Interviewer: The target is a PPC domain-containing protein from Actinomycetes.

Target sequence: MRTTLLTDGPPRQHAVVFDTGDEVVDGLTGWAEQQDLPGSSFTGIGAFSSATVGYYDLDEQEYAEIPVPDQVEVLTLAGDITRDGEGGWQVHTHVVCGRRDGSTVGGHLLRAVTRPTLKVVVTTGASHLQRRHDPASGLALIDPDAS

Starting binder: GEERRREALDILAEMRRAAYEAIRNSPKPEKRKRRIREQADIAFDLFERLLRNNDDDEDLPRAIGYLAEWYQRSFLRRARRNPGDPDDRRRYRQ

Computed backbone of the complex, before any changes:
């Protein structure tokens, strides 16, 4: 994984480039922590050799994990980077992947391995956004009032 | 090779049988069990296709590892989870 500053801003923009074998979710999370990023948003395109996407079942308050065990195109990758209220960073990513036959699979990106590349453009600008546990959904939701 | 592929497909078949037993024994209502079975069928069919069409011996152990991780971390937890049990609730990213 390699990074470069595109625009010093405001807003500040970075290119984060993943290489073959890099894991996307841990890579973005570790980079966000290293940079002490404020609230950020991102988009990207590329390809995965494998991924796992999730569908959150509100009634069960749990993810159904959907395996993507073979090569896909990353048609859409988008998300945000927030603080979790416990001193950590959360990377929240949604994705649409294109399969070899042109069908798609998508959801909440839980993990993905890059092959041959993924480019992510990260835009930072606001102060931090914080997530807070919501008992009704069982999710950590963005809480603008918690900053 | 062909021997490793056969072993991988045997592992898949064993996990598939175990998954159906876990669904049968699940505390969830029948509507939820049907949903879980449908999703499990999709996943196991994908893994079977991957294993049958894979010509690279290095990929077979990775695919089996991926299958085992999905089965243990996602499928079994979901099939056995009781939503009324506070210890089964976990925070998830949105």
């Amino acid at each position: 994984m390699r990074t470069t500053l595109l625009t010093d801003g405001p807003p500040r923009q970075h290119a984060v480039v993943f290489d073959t074998g890099d894991e996307v979710v841990d890579g973005l999370t570790g980079w966000a922590e290293q940079q002490d990023l404020p609230g950020s948003s991102f988009t990207g395109i590329g390809a995965f050799s494998s991924a796992t996407v999730g569908y959150y079942d509100l009634d069960e308050q749990e993810y159904a994990e959907i395996p993507v065990p073979d090569q896909v195109e990353v048609l859409t990758l988008a998300g945000d980077i927030t603080r979790d209220g416990e001193g950590g960073w959360q990377v929240h990513t949604h994705v649409v992947c294109g399969r070899r036959d042109g069908s798609t699979v998508g959801g909440h990106l839980l993990r993905a391995v890059t092959r041959p590349t993924l480019k992510v453009v990260v835009t930072t600008g606001a102060s931090h956004l914080q997530r807070r546990h919501d008992p009704a959904s069982g999710l950590a939701l963005i809480d603008p009032d918690a900053s | 090779g062909e021997e490793r592929r056969r072993e991988a497909l045997d592992i898949l078949a064993e996990m598939r049988r175990a998954a159906y037993e876990a669904i049968r024994n699940s505390p969830k209502p029948e509507k939820r069990k049907r949903r879980i079975r449908e999703q499990a069928d999709i996943a196991f069919d994908l893994f079977e296709r991957l294993l049958r069409n894979n010509d690279d011996d290095e990929d077979l152990p990775r695919a089996i590892g991926y299958l085992a991780e999905w089965y243990q971390r996602s499928f079994l937890r979901r099939a056995r989870r009781n939503p009324g049990d506070p210890d089964d609730r976990r925070r998830y990213r949105q």

Designer: Every structure and outcome here is computed, and none rests on a binding measurement.

Interviewer: F47Y/R81H is the first variant, written F47->Y/R81->H. It changes the binder's second helix and a loop, where contacts are unknown because the starting pose is uncertain. Would you predict a stronger or weaker binder?

Designer: Weaker. The pose stays uncertain, so contacts offer no explanation. The start remains the working design.

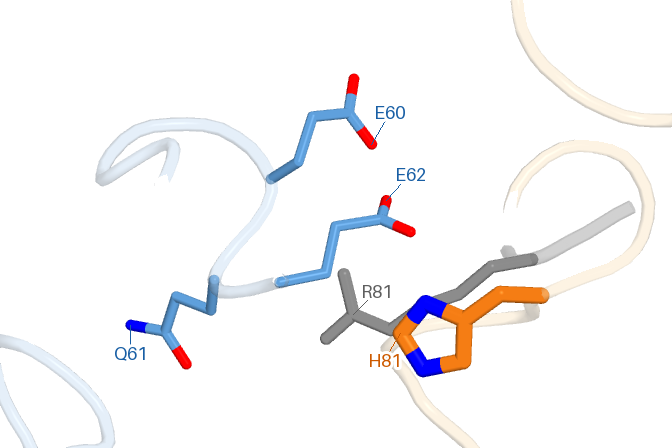
R81->H near target E60, Q61 and E62, with the old side chain gray, the new one orange and target residues blue. In every panel, a dashed line is a polar contact in that particular model; only those that persist from model to model count as bonds in the text.

Interviewer: I42->V shortens a side chain in helix 2, again without known contacts. Would dropping it mean missing a better predicted binder?

Designer: No, predicted binding is about the same. There is still no reliable pose, and I42 stays.

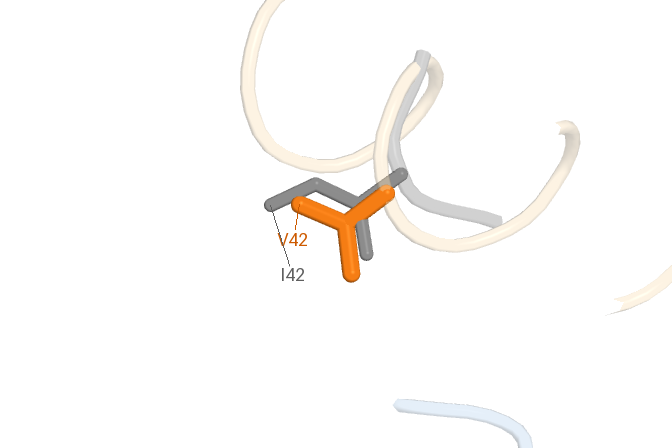
I42->V, with no target residue close enough to draw.

Interviewer: True or false: F47->Y alone, adding a hydroxyl to that ring, strengthens predicted binding.

Designer: False; it gets weaker, with the pose still unresolved. Tyrosine could therefore account for the first variant's decline. F47 stays.

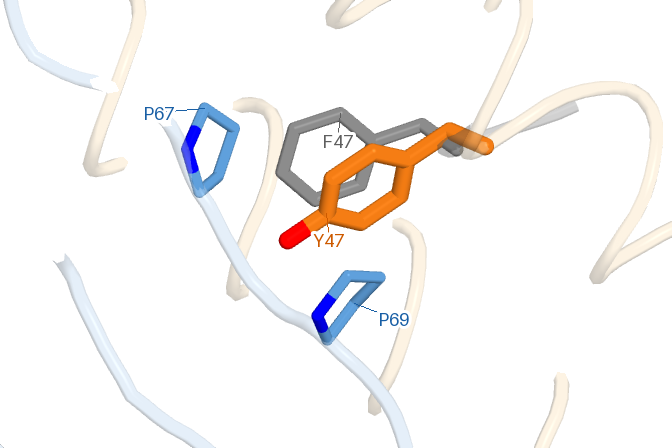
F47->Y with target P67 and P69.

Interviewer: Predict the consequence of Q39->T, at another helix 2 position with no established partner.

Designer: Probably stronger engagement. A pose emerges, with T39 grazing target A64, E65 and I66. A shorter side chain may let the helix settle against that strand, though such light contact explains little. This becomes the working design.

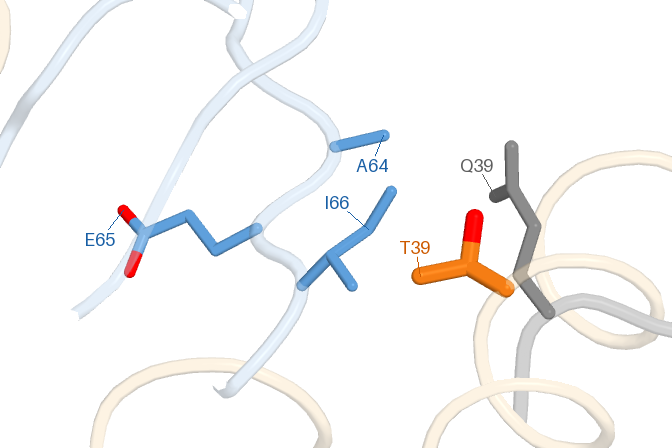
Q39->T with target A64, E65 and I66.

Interviewer: Imagine adding R35->N/L46->F, both in helix 2. R35 forms a salt bridge with target D57, and L46 rests against target R99. How would predicted affinity compare?

Designer: Much higher. N35 only brushes D57, while F46 packs against target I66, R99 and V105. Binder D87 also meets target E62, and binder R89 pairs with target E65. The larger ring plausibly fills a nonpolar patch, but this variant cannot separate the swaps. Both carry forward.

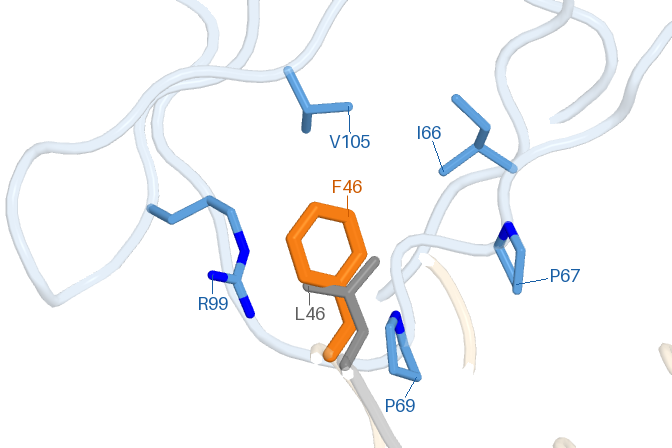
L46->F with target I66, P67, P69, R99 and V105.

Interviewer: L50, in helix 2, leans on target P69. With L50->F, would you expect a stronger or weaker binder?

Designer: Stronger. F50 keeps that partner, and a flat aromatic face probably suits the proline ring. Binder I42 gains target I66, F46 gains target V68, and binder Y66 hydrogen-bonds to the backbone of target T52, although binder Y92 leaves target L110. F50 joins the working design.

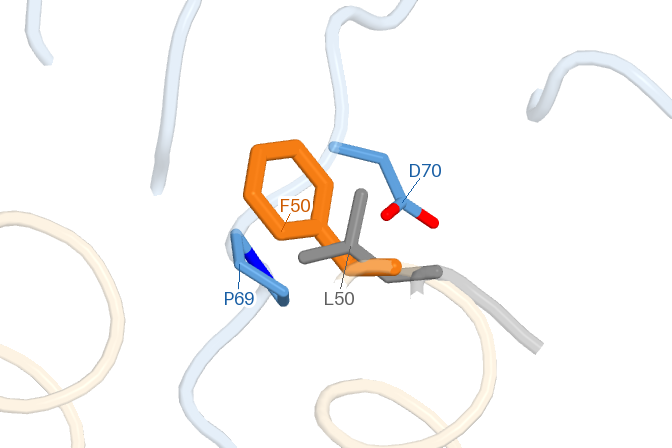
L50->F with target P69 and D70.

Interviewer: L60->W/G65->A changes helix 3 residues with no lasting target contact. If I drop it, do I miss a predicted improvement?

Designer: No, it should bind about the same. Neither new side chain engages the target, so the added bulk probably has nothing to grip. Neither is kept.

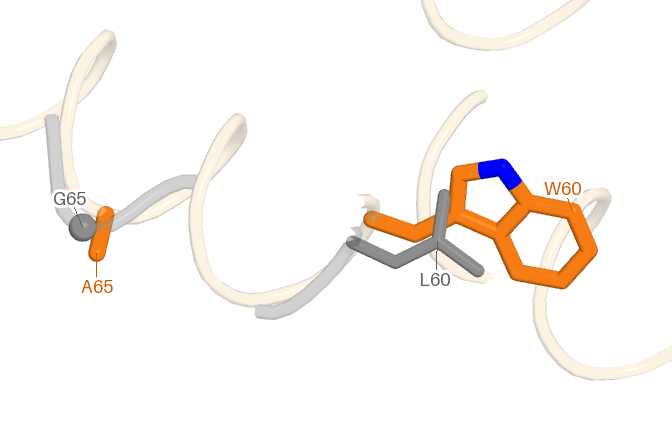
L60->W/G65->A, with no target residue near enough to show.

Interviewer: A43, in helix 2, sits against target P67. True or false: A43->E strengthens predicted binding.

Designer: False; it gets far weaker, and the pose becomes unreliable. A snug nonpolar contact likely leaves no room for a long, charged side chain. A43 stays.

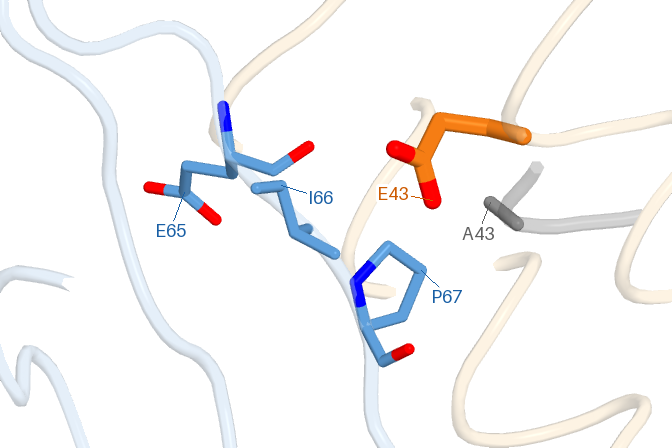
A43->E with target E65, I66 and P67.

Interviewer: N35 now has no persistent partner. Predict the consequence of restoring arginine with N35->R.

Designer: Probably no change in engagement, despite salt bridges to target D57 and D59. Exposed ion pairs may barely repay the cost of shedding water. This suggests L46->F mattered more in the earlier pair, though the background has since changed. N35 stays.

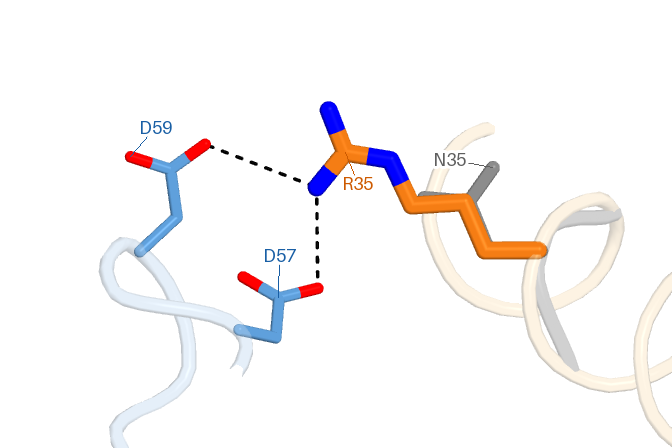
N35->R with target D57 and D59.

Interviewer: F47 now packs against target P67 and P69. Imagine a version differing only by F47->H. How would its predicted affinity compare?

Designer: Far lower. H47 still touches both prolines, while binder R89 loses its bridge to target E65. Together with the tyrosine result, this suggests the site favors a wholly nonpolar ring. We keep F47.

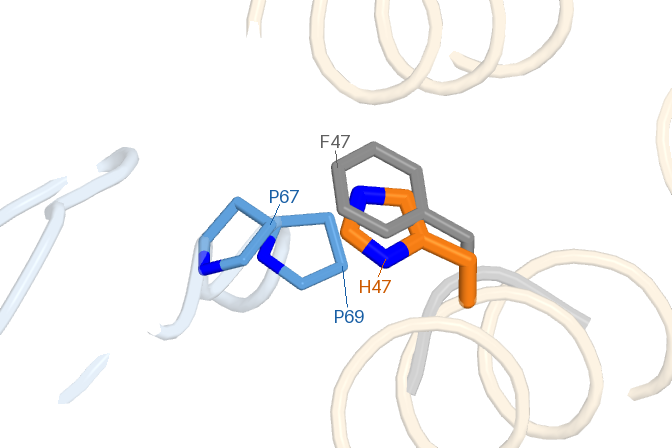
F47->H with target P67 and P69.

Interviewer: R90, in helix 4, just skims target Q61 and G138. Would R90->M give a stronger or weaker binder in the predictions?

Designer: Neither; it is comparable. M90 finds no stable contact, and the arginine was probably contributing little. The working design is unchanged.

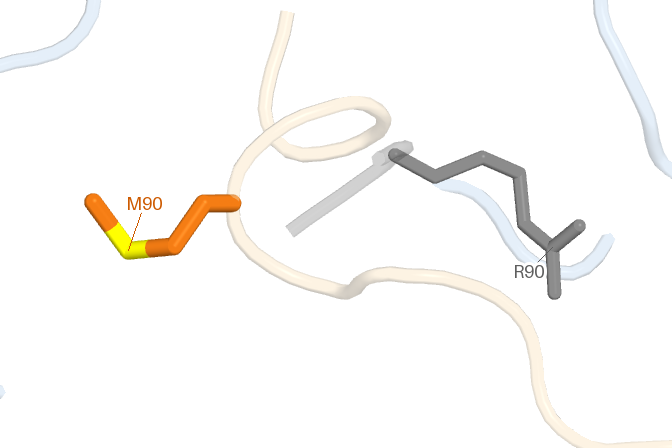
R90->M, with the old binder laid onto the new pose and no target residue close enough to draw.

Interviewer: F50 lies on target P69. I'm tempted to drop F50->V from the panel. Would I miss a better predicted binder?

Designer: No, drop it; predicted binding declines. V50 touches target P69 and D70, but binder I42 loses target I66 and F46 loses target V68. Both contacts arrived with F50, so its ring may seat the helix better than leucine or valine does. F50 stays.

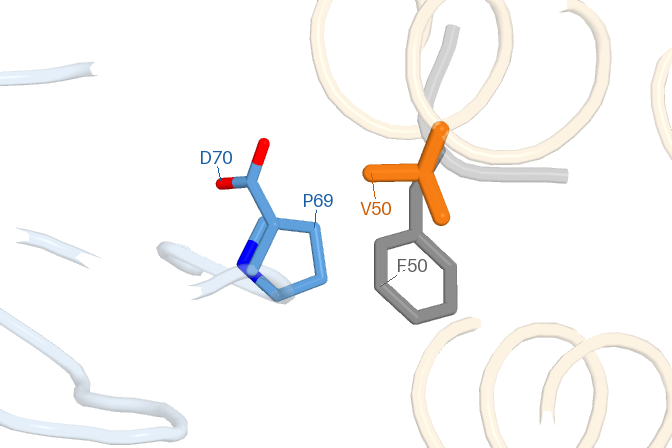
F50->V with target P69 and D70.

Interviewer: F47->M/R90->F replaces the ring on target P67 and P69, and the arginine near target Q61 and G138. True or false: predicted binding strengthens.

Designer: False; it gets far weaker. M47 holds P69 but loses P67. F90 packs against target Y63, and binder Q94 gains backbone hydrogen bonds to target Y63 and H92. Given the other results at position 47, I suspect the missing ring, but neither swap is isolated. Both are discarded.

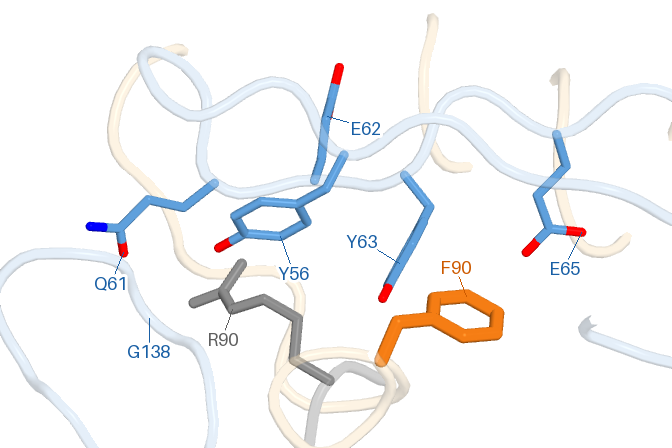
R90->F with target Y56, Q61, E62, Y63, E65 and G138.

Interviewer: The binder's terminal Q94 makes a backbone hydrogen bond to target Q90. Predict the consequence of Q94->N.

Designer: Probably no change in engagement. N94 instead makes backbone hydrogen bonds to target Y63 and H108, and bonds to the backbone of target A140. A flexible chain end may exchange partners with little net gain. Q94 stays.

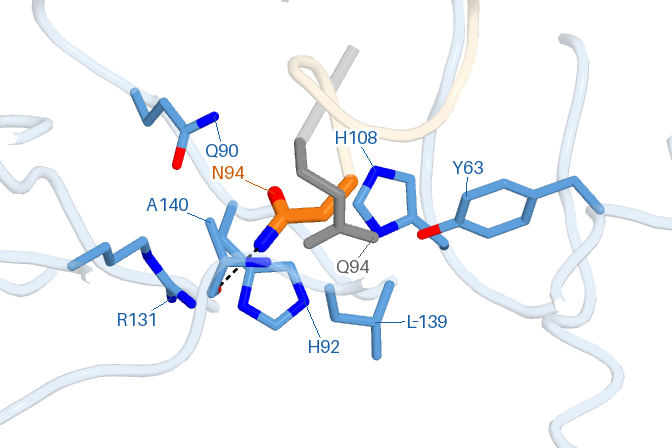
Q94->N with target Y63, Q90, H92, H108, R131, L139 and A140.

Interviewer: Imagine F46->L/Y66->M. F46 contacts target I66, V68, R99 and V105. Binder Y66, in helix 3, packs against target S50, P67, P69 and R111 and hydrogen-bonds to target A51 and T52. How would predicted affinity compare?

Designer: Roughly unchanged. L46 retains only R99, while M66 packs against target S50, P67, V68 and P69 without those hydrogen bonds. Binder S74 and R89 lose polar links to target E65, and binder R62 gains one to the backbone of target P69. The contacts don't readily explain the tie. Methionine might compensate for the smaller leucine, but F46 cannot be called essential. Neither swap is kept.

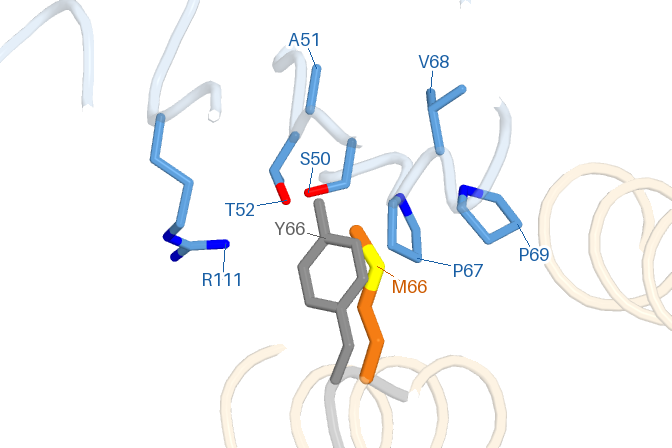
Y66->M with target S50, A51, T52, P67, V68, P69 and R111.

Interviewer: Which design comes out best overall?

Designer: The one carrying R35->N/Q39->T/L46->F/L50->F. It has a confident modelled interface and is predicted to bind far better than the start.

Final binder: GEERRREALDILAEMRRAAYEAIRNSPKPEKRKRNIRETADIAFDFFERFLRNNDDDEDLPRAIGYLAEWYQRSFLRRARRNPGDPDDRRRYRQ

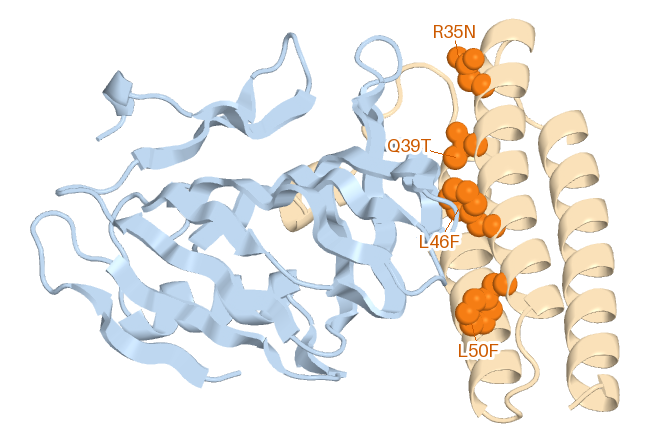
The final complex, with the target pale blue, the binder pale orange and side chains differing from the start as orange spheres.

Interviewer: What does this target want from a binder?

Designer: The predictions favor nonpolar packing along the target strand from I66 to P69. On the binder, that means a small alanine at 43 against P67, phenylalanine at 47 across both prolines, and phenylalanine at 50 on P69. Threonine is favored over glutamine at 39. F46 and Y66 extend the packing, though leucine and methionine together do about as well.

Around that core, binder K28, R32, R78, R81 and R89 pair with the target's acidic stretch of E60, E62 and E65, although their individual worth is not established. Extra salt bridges at 35 and new hydrogen bonds at 94 bring no predicted gain. The changes to avoid are glutamate at 43, a polar ring or probably methionine at 47, and a smaller side chain at 50.